# Mutating a minibinder against proteinase inhibitor I78

The target was proteinase inhibitor I78, possibly a single domain of it: MASLPTPPREPQDSPEDYVGQEAAAAERLARERGWSTVRSLAPGTVITMEYRVGRLNFEVADGRVRRCWKG

The starting design was a 93-residue minibinder: DEPVSEKELKYLLNMYWMVANIADMLKREGKDKKAEKEFEKLAEEMEKDLQKLLKSKSKKEFLRIYKKYAKKINELEKKYPPIPKMEAKPFNQ

The two are predicted to dock like this:
Amino acid sequence: MASLPTPPREPQDSPEDYVGQEAAAAERLARERGWSTVRSLAPGTVITMEYRVGRLNFEVADGRVRRCWKG
Amino acid sequence: DEPVSEKELKYLLNMYWMVANIADMLKREGKDKKAEKEFEKLAEEMEKDLQKLLKSKSKKEFLRIYKKYAKKINELEKKYPPIPKMEAKPFNQ
Repeated sequence: MASLPTPPREPQDSPEDYVGQEAAAAERLARERGWSTVRSLAPGTVITMEYRVGRLNFEVADGRVRRCWKG
Repeated sequence: DEPVSEKELKYLLNMYWMVANIADMLKREGKDKKAEKEFEKLAEEMEKDLQKLLKSKSKKEFLRIYKKYAKKINELEKKYPPIPKMEAKPFNQ
């Protein structure tokens, strides 16, 4: 049974920790936990399939994080 | 057949990691079981094809896999609109 490589050098926190937080506070927390890039996106934003190691994505609506995923 | 480059392998791994993370996000939300299952299935298919590519190192296999999954990702984004929209750029470097 073979497994694929995992992304190196990413914090071991959970993306769900950020959902519901105020956007600026969530970004500061993510950087404190070691995420090198935080990308905040409006709902419906088109993104590329490029995965950036160490990037955490927020979908932000009404000043709060609604969704969070790595990449 | 030419060997696939490290950059090309990394690009497909990045696509796979992105799909897997979207599937995981949908599972955590628990609001759209159809989207969750389709993205999970896509991640599983990608994993199998990438495992074969890592063994074969074939450029032809890389191109087939890239085209296959860029198309499937695009189809799923059209089907499930509140999911973050992903755009596959042609790999023509």

Its first helix lay across the target, with Trp17 against the target's Pro5, Thr6, Pro7 and Tyr51. The second helix met the target's Leu4, the third reached Met49, and a loop formed backbone hydrogen bonds with the target's Ile47, Met49 and Arg67.

All structures and binding outcomes here were predicted by computer, not measured. Each variant was compared with the reference, the best design up to that point. Mutated positions always belong to the binder.

## Ile22→Gly

Ile22, in the first helix, rested on the target's Trp69. The variant was predicted to bind worse and could not be placed reliably. Glycine removes the side chain and favors flexibility, so it may have loosened the helix.

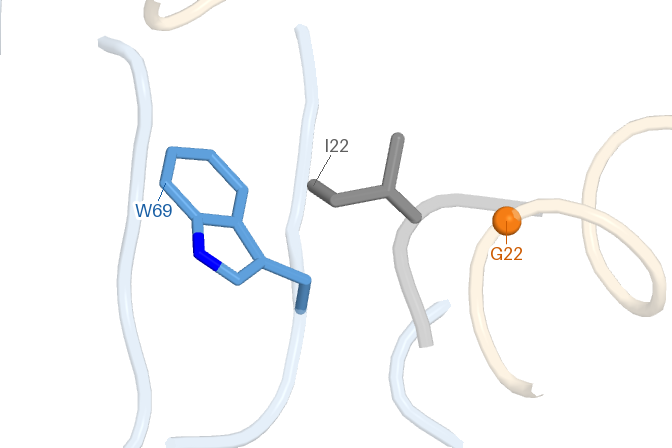
Ile22→Gly near Trp69, with the old side chain gray, the new one orange and target residues blue. In every panel, a dashed line is a polar contact in that particular model; some don't hold up in repeat predictions, and the text doesn't count them.

## Arg28→Glu + Tyr80→Phe + Glu87→Lys

Arg28, in the first helix, touched the target's Pro15 and Glu16 and hydrogen-bonded to its Cys68 backbone. In the loop, Tyr80 had no lasting contact, while Glu87 touched the target's Val46 and paired with Ile47 and Met49. Computed binding barely moved. Glu28 approached the like-charged Glu16, and Lys87 lost Val46 but kept the pairing, which uses only backbone atoms.

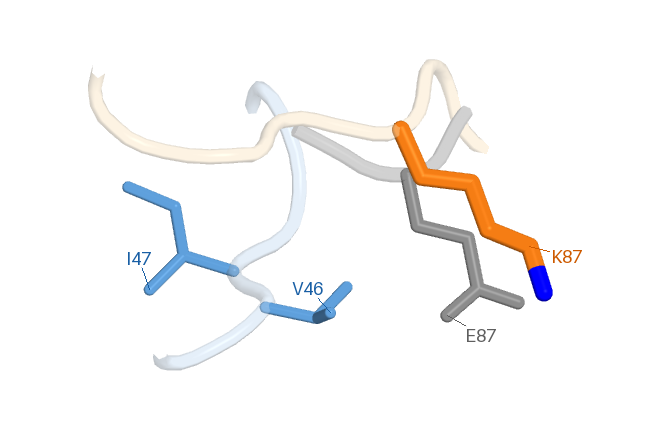
Glu87→Lys beside the target's Val46 and Ile47.

## Arg28→Gln + Pro82→Glu + Lys85→Arg

Alongside Arg28, two loop residues changed: Pro82, backbone-bonded to the target's Arg67, and Lys85, which touched Val46 and paired with Ile47. The set was predicted to be harmless, though no gain. Gln28 touched only the target's Glu16, but both loop positions kept their contacts, perhaps explaining the tolerance.

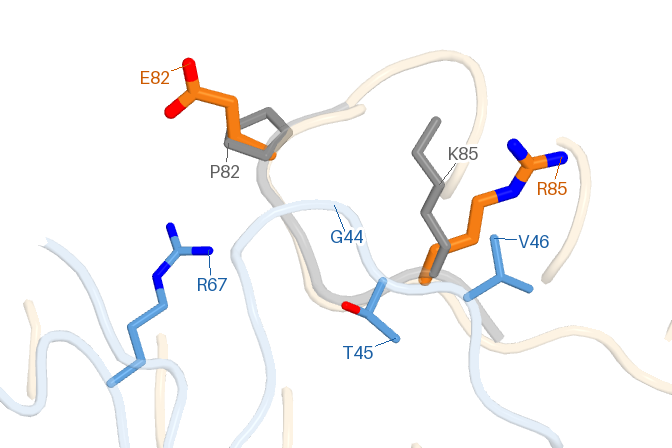
Lys85→Arg and Pro82→Glu with the target's Val46 and Arg67.

## Leu13→Met + Met25→Phe + Leu50→Ala

In the first two helices, Leu13 touched the target's Pro5, Met25 its Arg67 and Trp69, and Leu50 its Leu4. The modelled interaction got weaker, and the pose became uncertain. A gap left by alanine or crowding by phenylalanine could each have contributed.

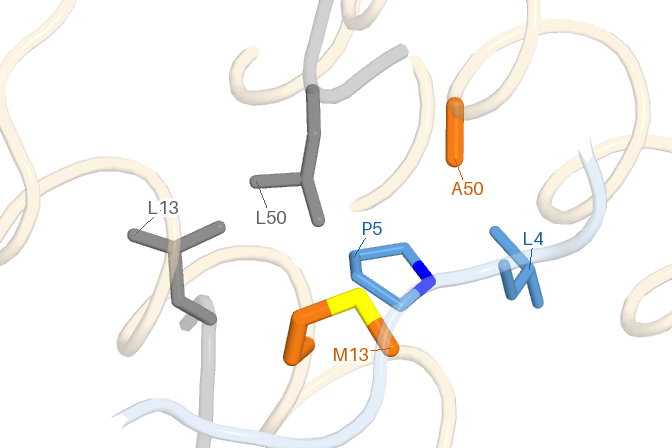
Leu13→Met and Leu50→Ala near the target's Leu4 and Pro5.

## Pro82→Ser

Pro82 held the target's Arg67 through a backbone hydrogen bond. With serine, computed binding went up sharply, and this variant became the reference.

That bond survived while other contacts shifted. Met18 moved from the target's Gly71 to Glu50, and Lys85 reached Gly44. Asn21 settled against the target's Tyr51 and released Lys70, while Ile22 drew away from Trp69. Removing proline's rigid ring may have let the binder reseat, although glutamate here had brought no gain in combination.

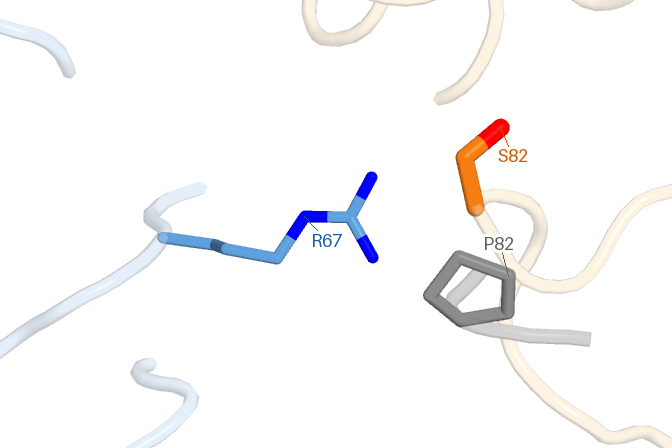
Pro82→Ser beside the target's Arg67.

## Leu13→Phe + Ile22→Val + Ala70→Gly

Leu13 lay on the target's Pro5, while Ile22 and the third helix's Ala70 only grazed Trp69 and Met49, respectively. This variant was predicted to bind much worse. Those contacts persisted, though Met18 lost the target's Glu50. The contacts explained little, but glycine may have destabilized its helix.

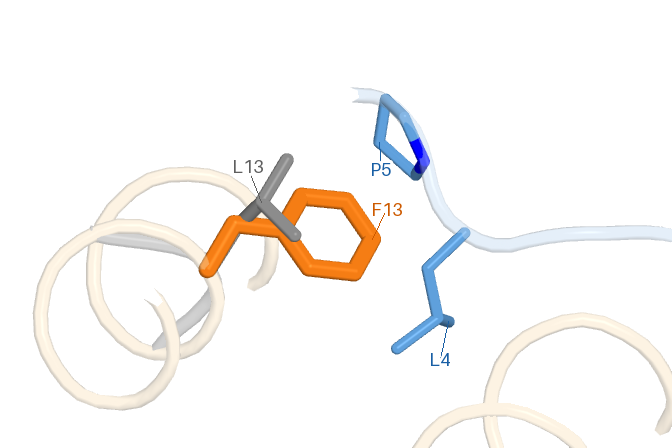
Leu13→Phe with the target's Leu4 and Pro5.

## Arg28→Glu

Arg28 now touched the target's Pro15 and formed a salt bridge with Glu16. Reversing its charge weakened the modelled interaction greatly. Glu28 faced a like charge, and Met18 and Asn21 lost their packing on the target's Glu50 and Tyr51. The same mutation had been tolerated in an earlier combination, so its cost probably depended on the reseated pose or the accompanying mutations.

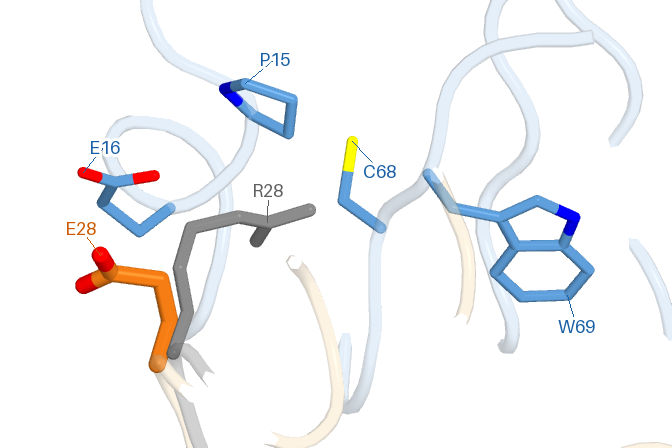
Arg28→Glu near the target's Pro15, Glu16 and Cys68.

## Arg28→Lys + Pro84→Val + Lys85→Asp

Besides Arg28's salt bridge, this set involved Pro84, on the target's Trp69, and Lys85, along Gly44, Val46 and Ile47. Computed binding fell steeply, and no dependable pose emerged. Lysine retained the charge at 28, so either arginine's shape or the loop changes may have mattered.

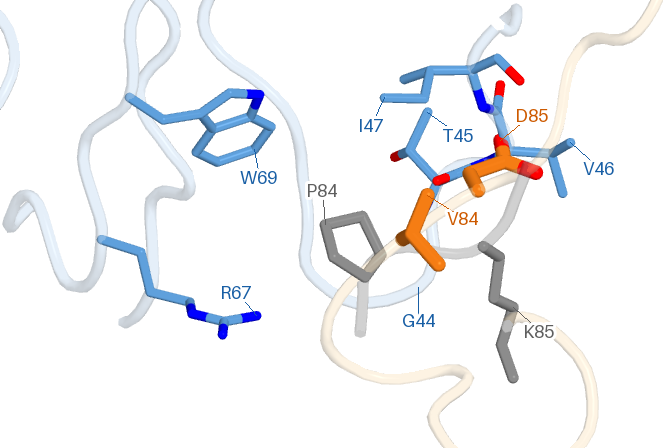
Lys85→Asp and Pro84→Val, overlaid on the reference pose, near the target's Val46, Ile47 and Trp69.

## Arg28→Met

Here Arg28, against the target's Pro15 and Glu16, gave way to a long, uncharged side chain. The mutation was predicted to be very harmful. Met28 touched Glu16 without a salt bridge, and several contacts drifted back toward the starting arrangement. Avoiding repulsion was apparently not enough, as this reference seemed to need arginine's polar tip.

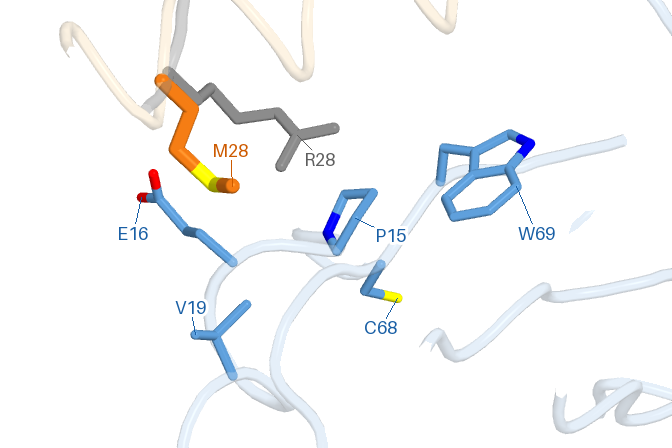
Arg28→Met with the target's Pro15, Glu16 and Cys68.

## Asn14→Lys + Asn21→Gly + Glu87→Lys

Both first-helix asparagines touched the target's Tyr51, and Glu87 ran beside Val46, Ile47 and Met49. The modelled interaction became far weaker, with no reliable placement. Since Lys87 had been tolerated once, disruption around the target's Tyr51 was a plausible but unisolated cause.

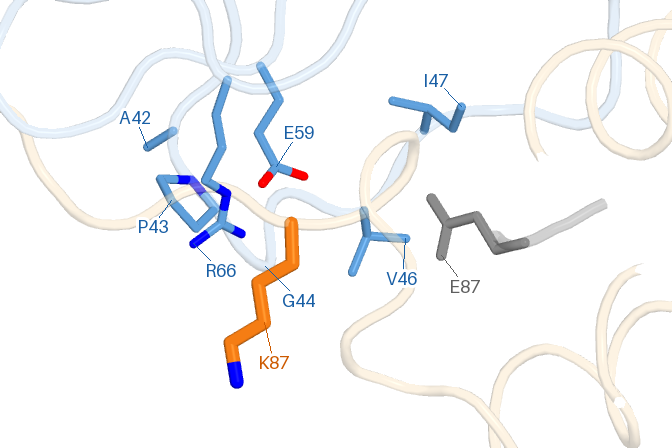
Glu87→Lys, overlaid on the reference pose, near the target's Val46 and Ile47.

## Ile73→Ala + Glu87→Asn + Lys89→Glu

Ile73, in the third helix, touched the target's Met49, to which Glu87 was backbone-bonded. The loop's Lys89 touched the target's Thr48 and formed a salt bridge with Glu50. Computed binding dropped substantially. Ala73 still reached Met49, but Asn87 kept only its Ile47 bond and Glu89 lost steady contact, suggesting that the loop's end had come loose.

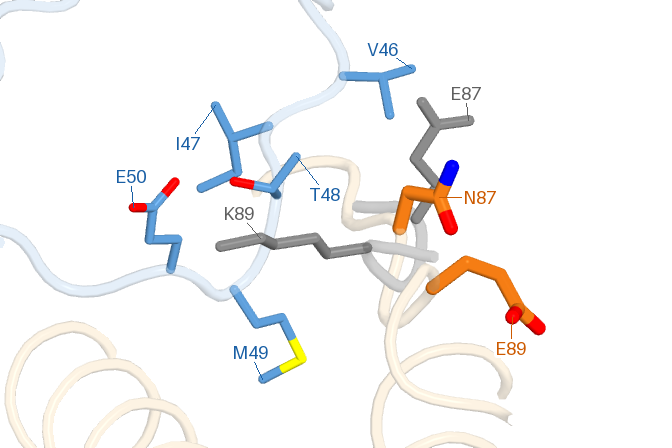
Glu87→Asn and Lys89→Glu along the target's Val46 to Glu50.

## Met18→Arg + Gln51→Tyr + Ile73→Leu

Met18, in the first helix, and Ile73 shared the target's Met49, and Met18 also touched Glu50. Gln51, in the second helix, touched the target's Met1 and Leu4 and hydrogen-bonded to its Ala2 backbone. The variant was predicted to bind far worse, and its position was unresolved. Placing a charge against the nonpolar Met49 was one possible cost.

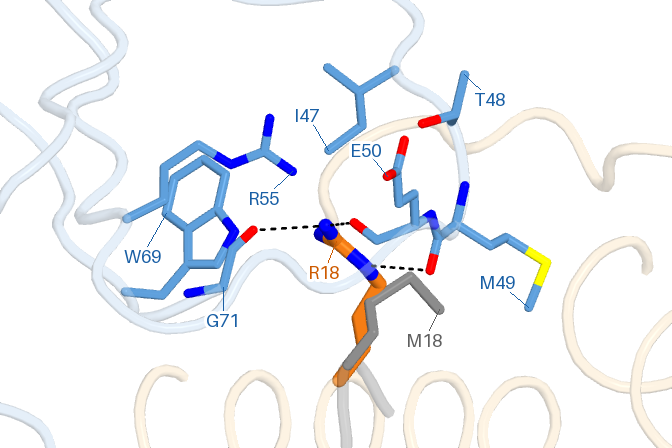
Met18→Arg near the target's Met49, Glu50 and Trp69.

## Leu13→Met + Ala70→Val + Glu87→Gln

Leu13 touched the target's Pro5, Ala70 barely reached Met49, and Glu87 lay along Val46, Ile47 and Met49. The combination was predicted to be helpful and became the reference.

Met13 spanned the target's Leu4 and Pro5, Val70 packed against Met49, and Gln87 preserved glutamate's contacts, although Pro84 left the target's Trp69. Fuller nonpolar packing probably helped, but no single mutation could be credited, and Met13 had also appeared in a weaker variant.

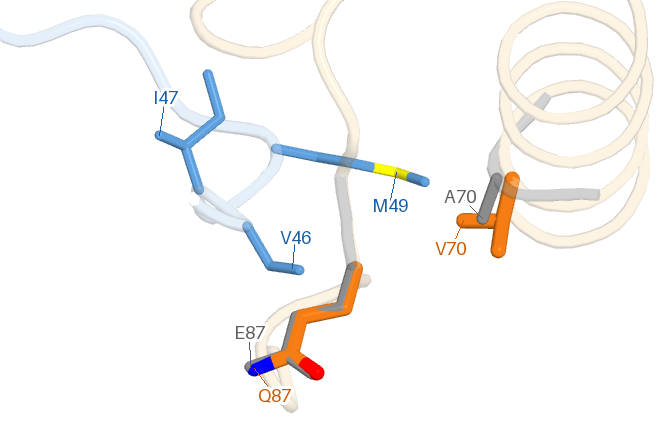
Glu87→Gln and Ala70→Val with the target's Val46, Ile47 and Met49.

## Met18→Phe + Ile22→His + Gln51→Glu

Met18 lay on the target's Met49 and Glu50, Ile22 brushed Trp69, and Gln51 touched Leu4 and bonded to Ala2. Predicted binding stayed about level. Phe18 covered the target's Ile47 through Glu50 and His22 hydrogen-bonded to Trp69, but Glu51 lost the Ala2 bond. Gains and losses may have cancelled, and the reference was retained.

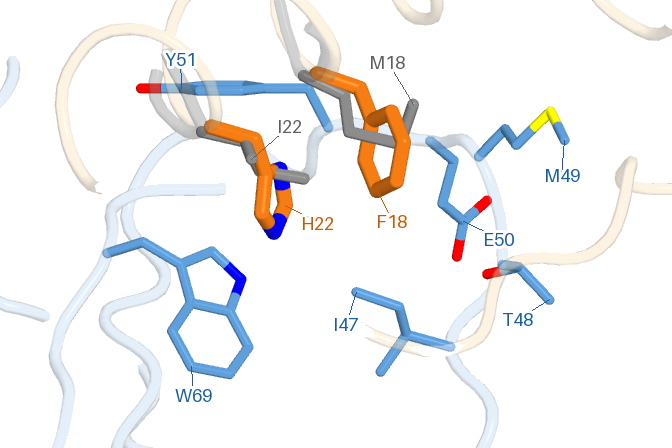
Met18→Phe and Ile22→His near the target's Ile47 to Tyr51 and Trp69.

## Gln51→Leu

Gln51 both touched the target's Leu4 and hydrogen-bonded to its Ala2 backbone. With leucine, computed binding went down. Leu51 packed on the target's Ser3 and Leu4 without that bond, and Met18 lost Glu50. A polar side chain seemed preferable, although the bond may be dispensable, given the level result with Glu51.

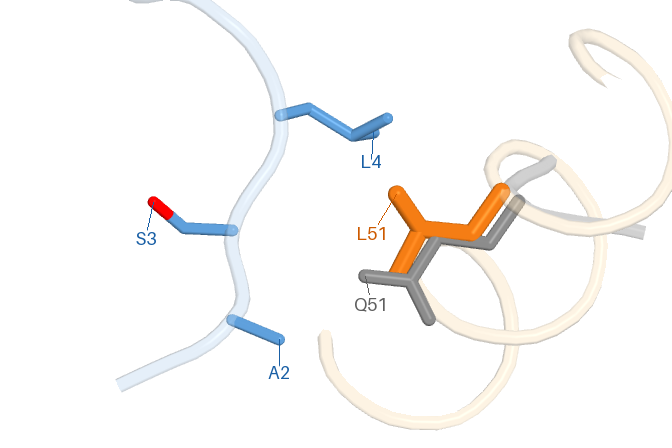
Gln51→Leu beside the target's Ala2, Ser3 and Leu4.

## Arg28→Glu + Ile83→Ala + Ala88→Val

In this reference, Arg28 touched the target's Pro15 and bonded to its Cys68 backbone. In the loop, Ile83 had no stable contact and Ala88 skimmed the target's Met49. The modelled interaction got much weaker. Val88 packed on Met49 as Val70 lost it, and Glu28 again faced the target's Glu16, making repulsion a likely contributor.

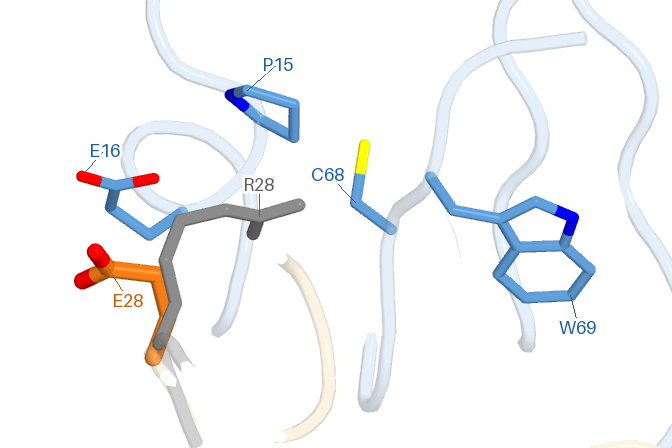
Arg28→Glu with the target's Pro15, Glu16 and Cys68.

## Ile22→Met + Lys85→His + Ala88→Ile

Ile22 and Ala88 lightly touched the target's Trp69 and Met49, respectively, while Lys85 met Val46 and Ile47. Together the mutations were predicted to be strongly harmful. Each gained packing, yet Val70, Met18 and Asn21 lost theirs on the target's Met49, Glu50 and Tyr51. As with valine, bulk at 88 may have displaced better contacts.

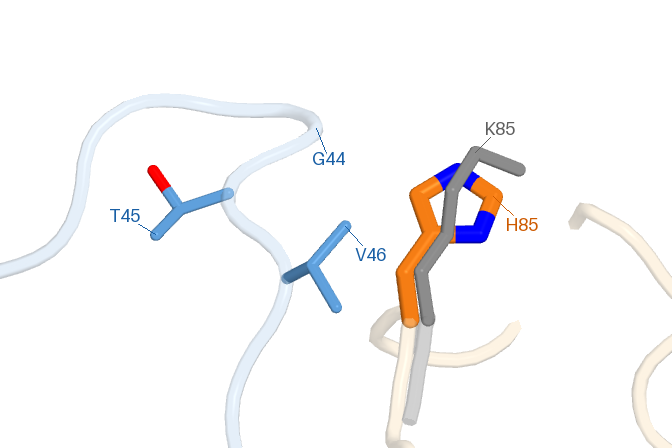
Lys85→His beside the target's Gly44, Thr45 and Val46.

## Leu13→Met + Ala70→Val + Pro82→Ser + Glu87→Gln

The best design overall carried these four mutations: DEPVSEKELKYLMNMYWMVANIADMLKREGKDKKAEKEFEKLAEEMEKDLQKLLKSKSKKEFLRIYKKYVKKINELEKKYPSIPKMQAKPFNQ

It was predicted to bind far better than the start, with a confidently modelled interface.

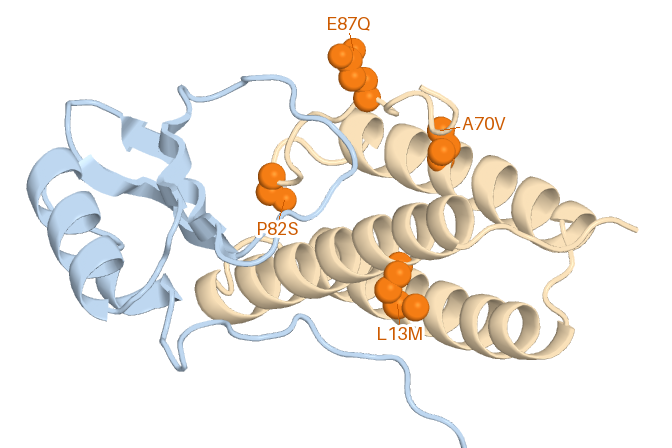
The final complex, with the target pale blue, the binder pale orange and the mutated side chains as orange spheres.

The predictions favored nonpolar cover for two target patches. The binder's Met13, Tyr16, Trp17 and Leu50 covered the stretch from Leu4 to Pro7, and its Met15, Met18, Val70, Ile73 and Met86 surrounded Met49. Binder Asn14 and Asn21 met the target's Tyr51, and Met25 met Trp69. The loop did best with serine at 82 and intact backbone pairing at 85 and 87.

Around the edges, the favored design placed Arg28 near the target's Glu16 and Cys68, Glu29 against Arg67, Lys89 against Glu50, and polar Gln51 beside Ala2. The predictions argued against helical glycines, leucine at 51 and, once Ser82 was present, replacing Arg28. Less certainly, they disfavored a charge at 18, an acid at 89 and bulk at 88.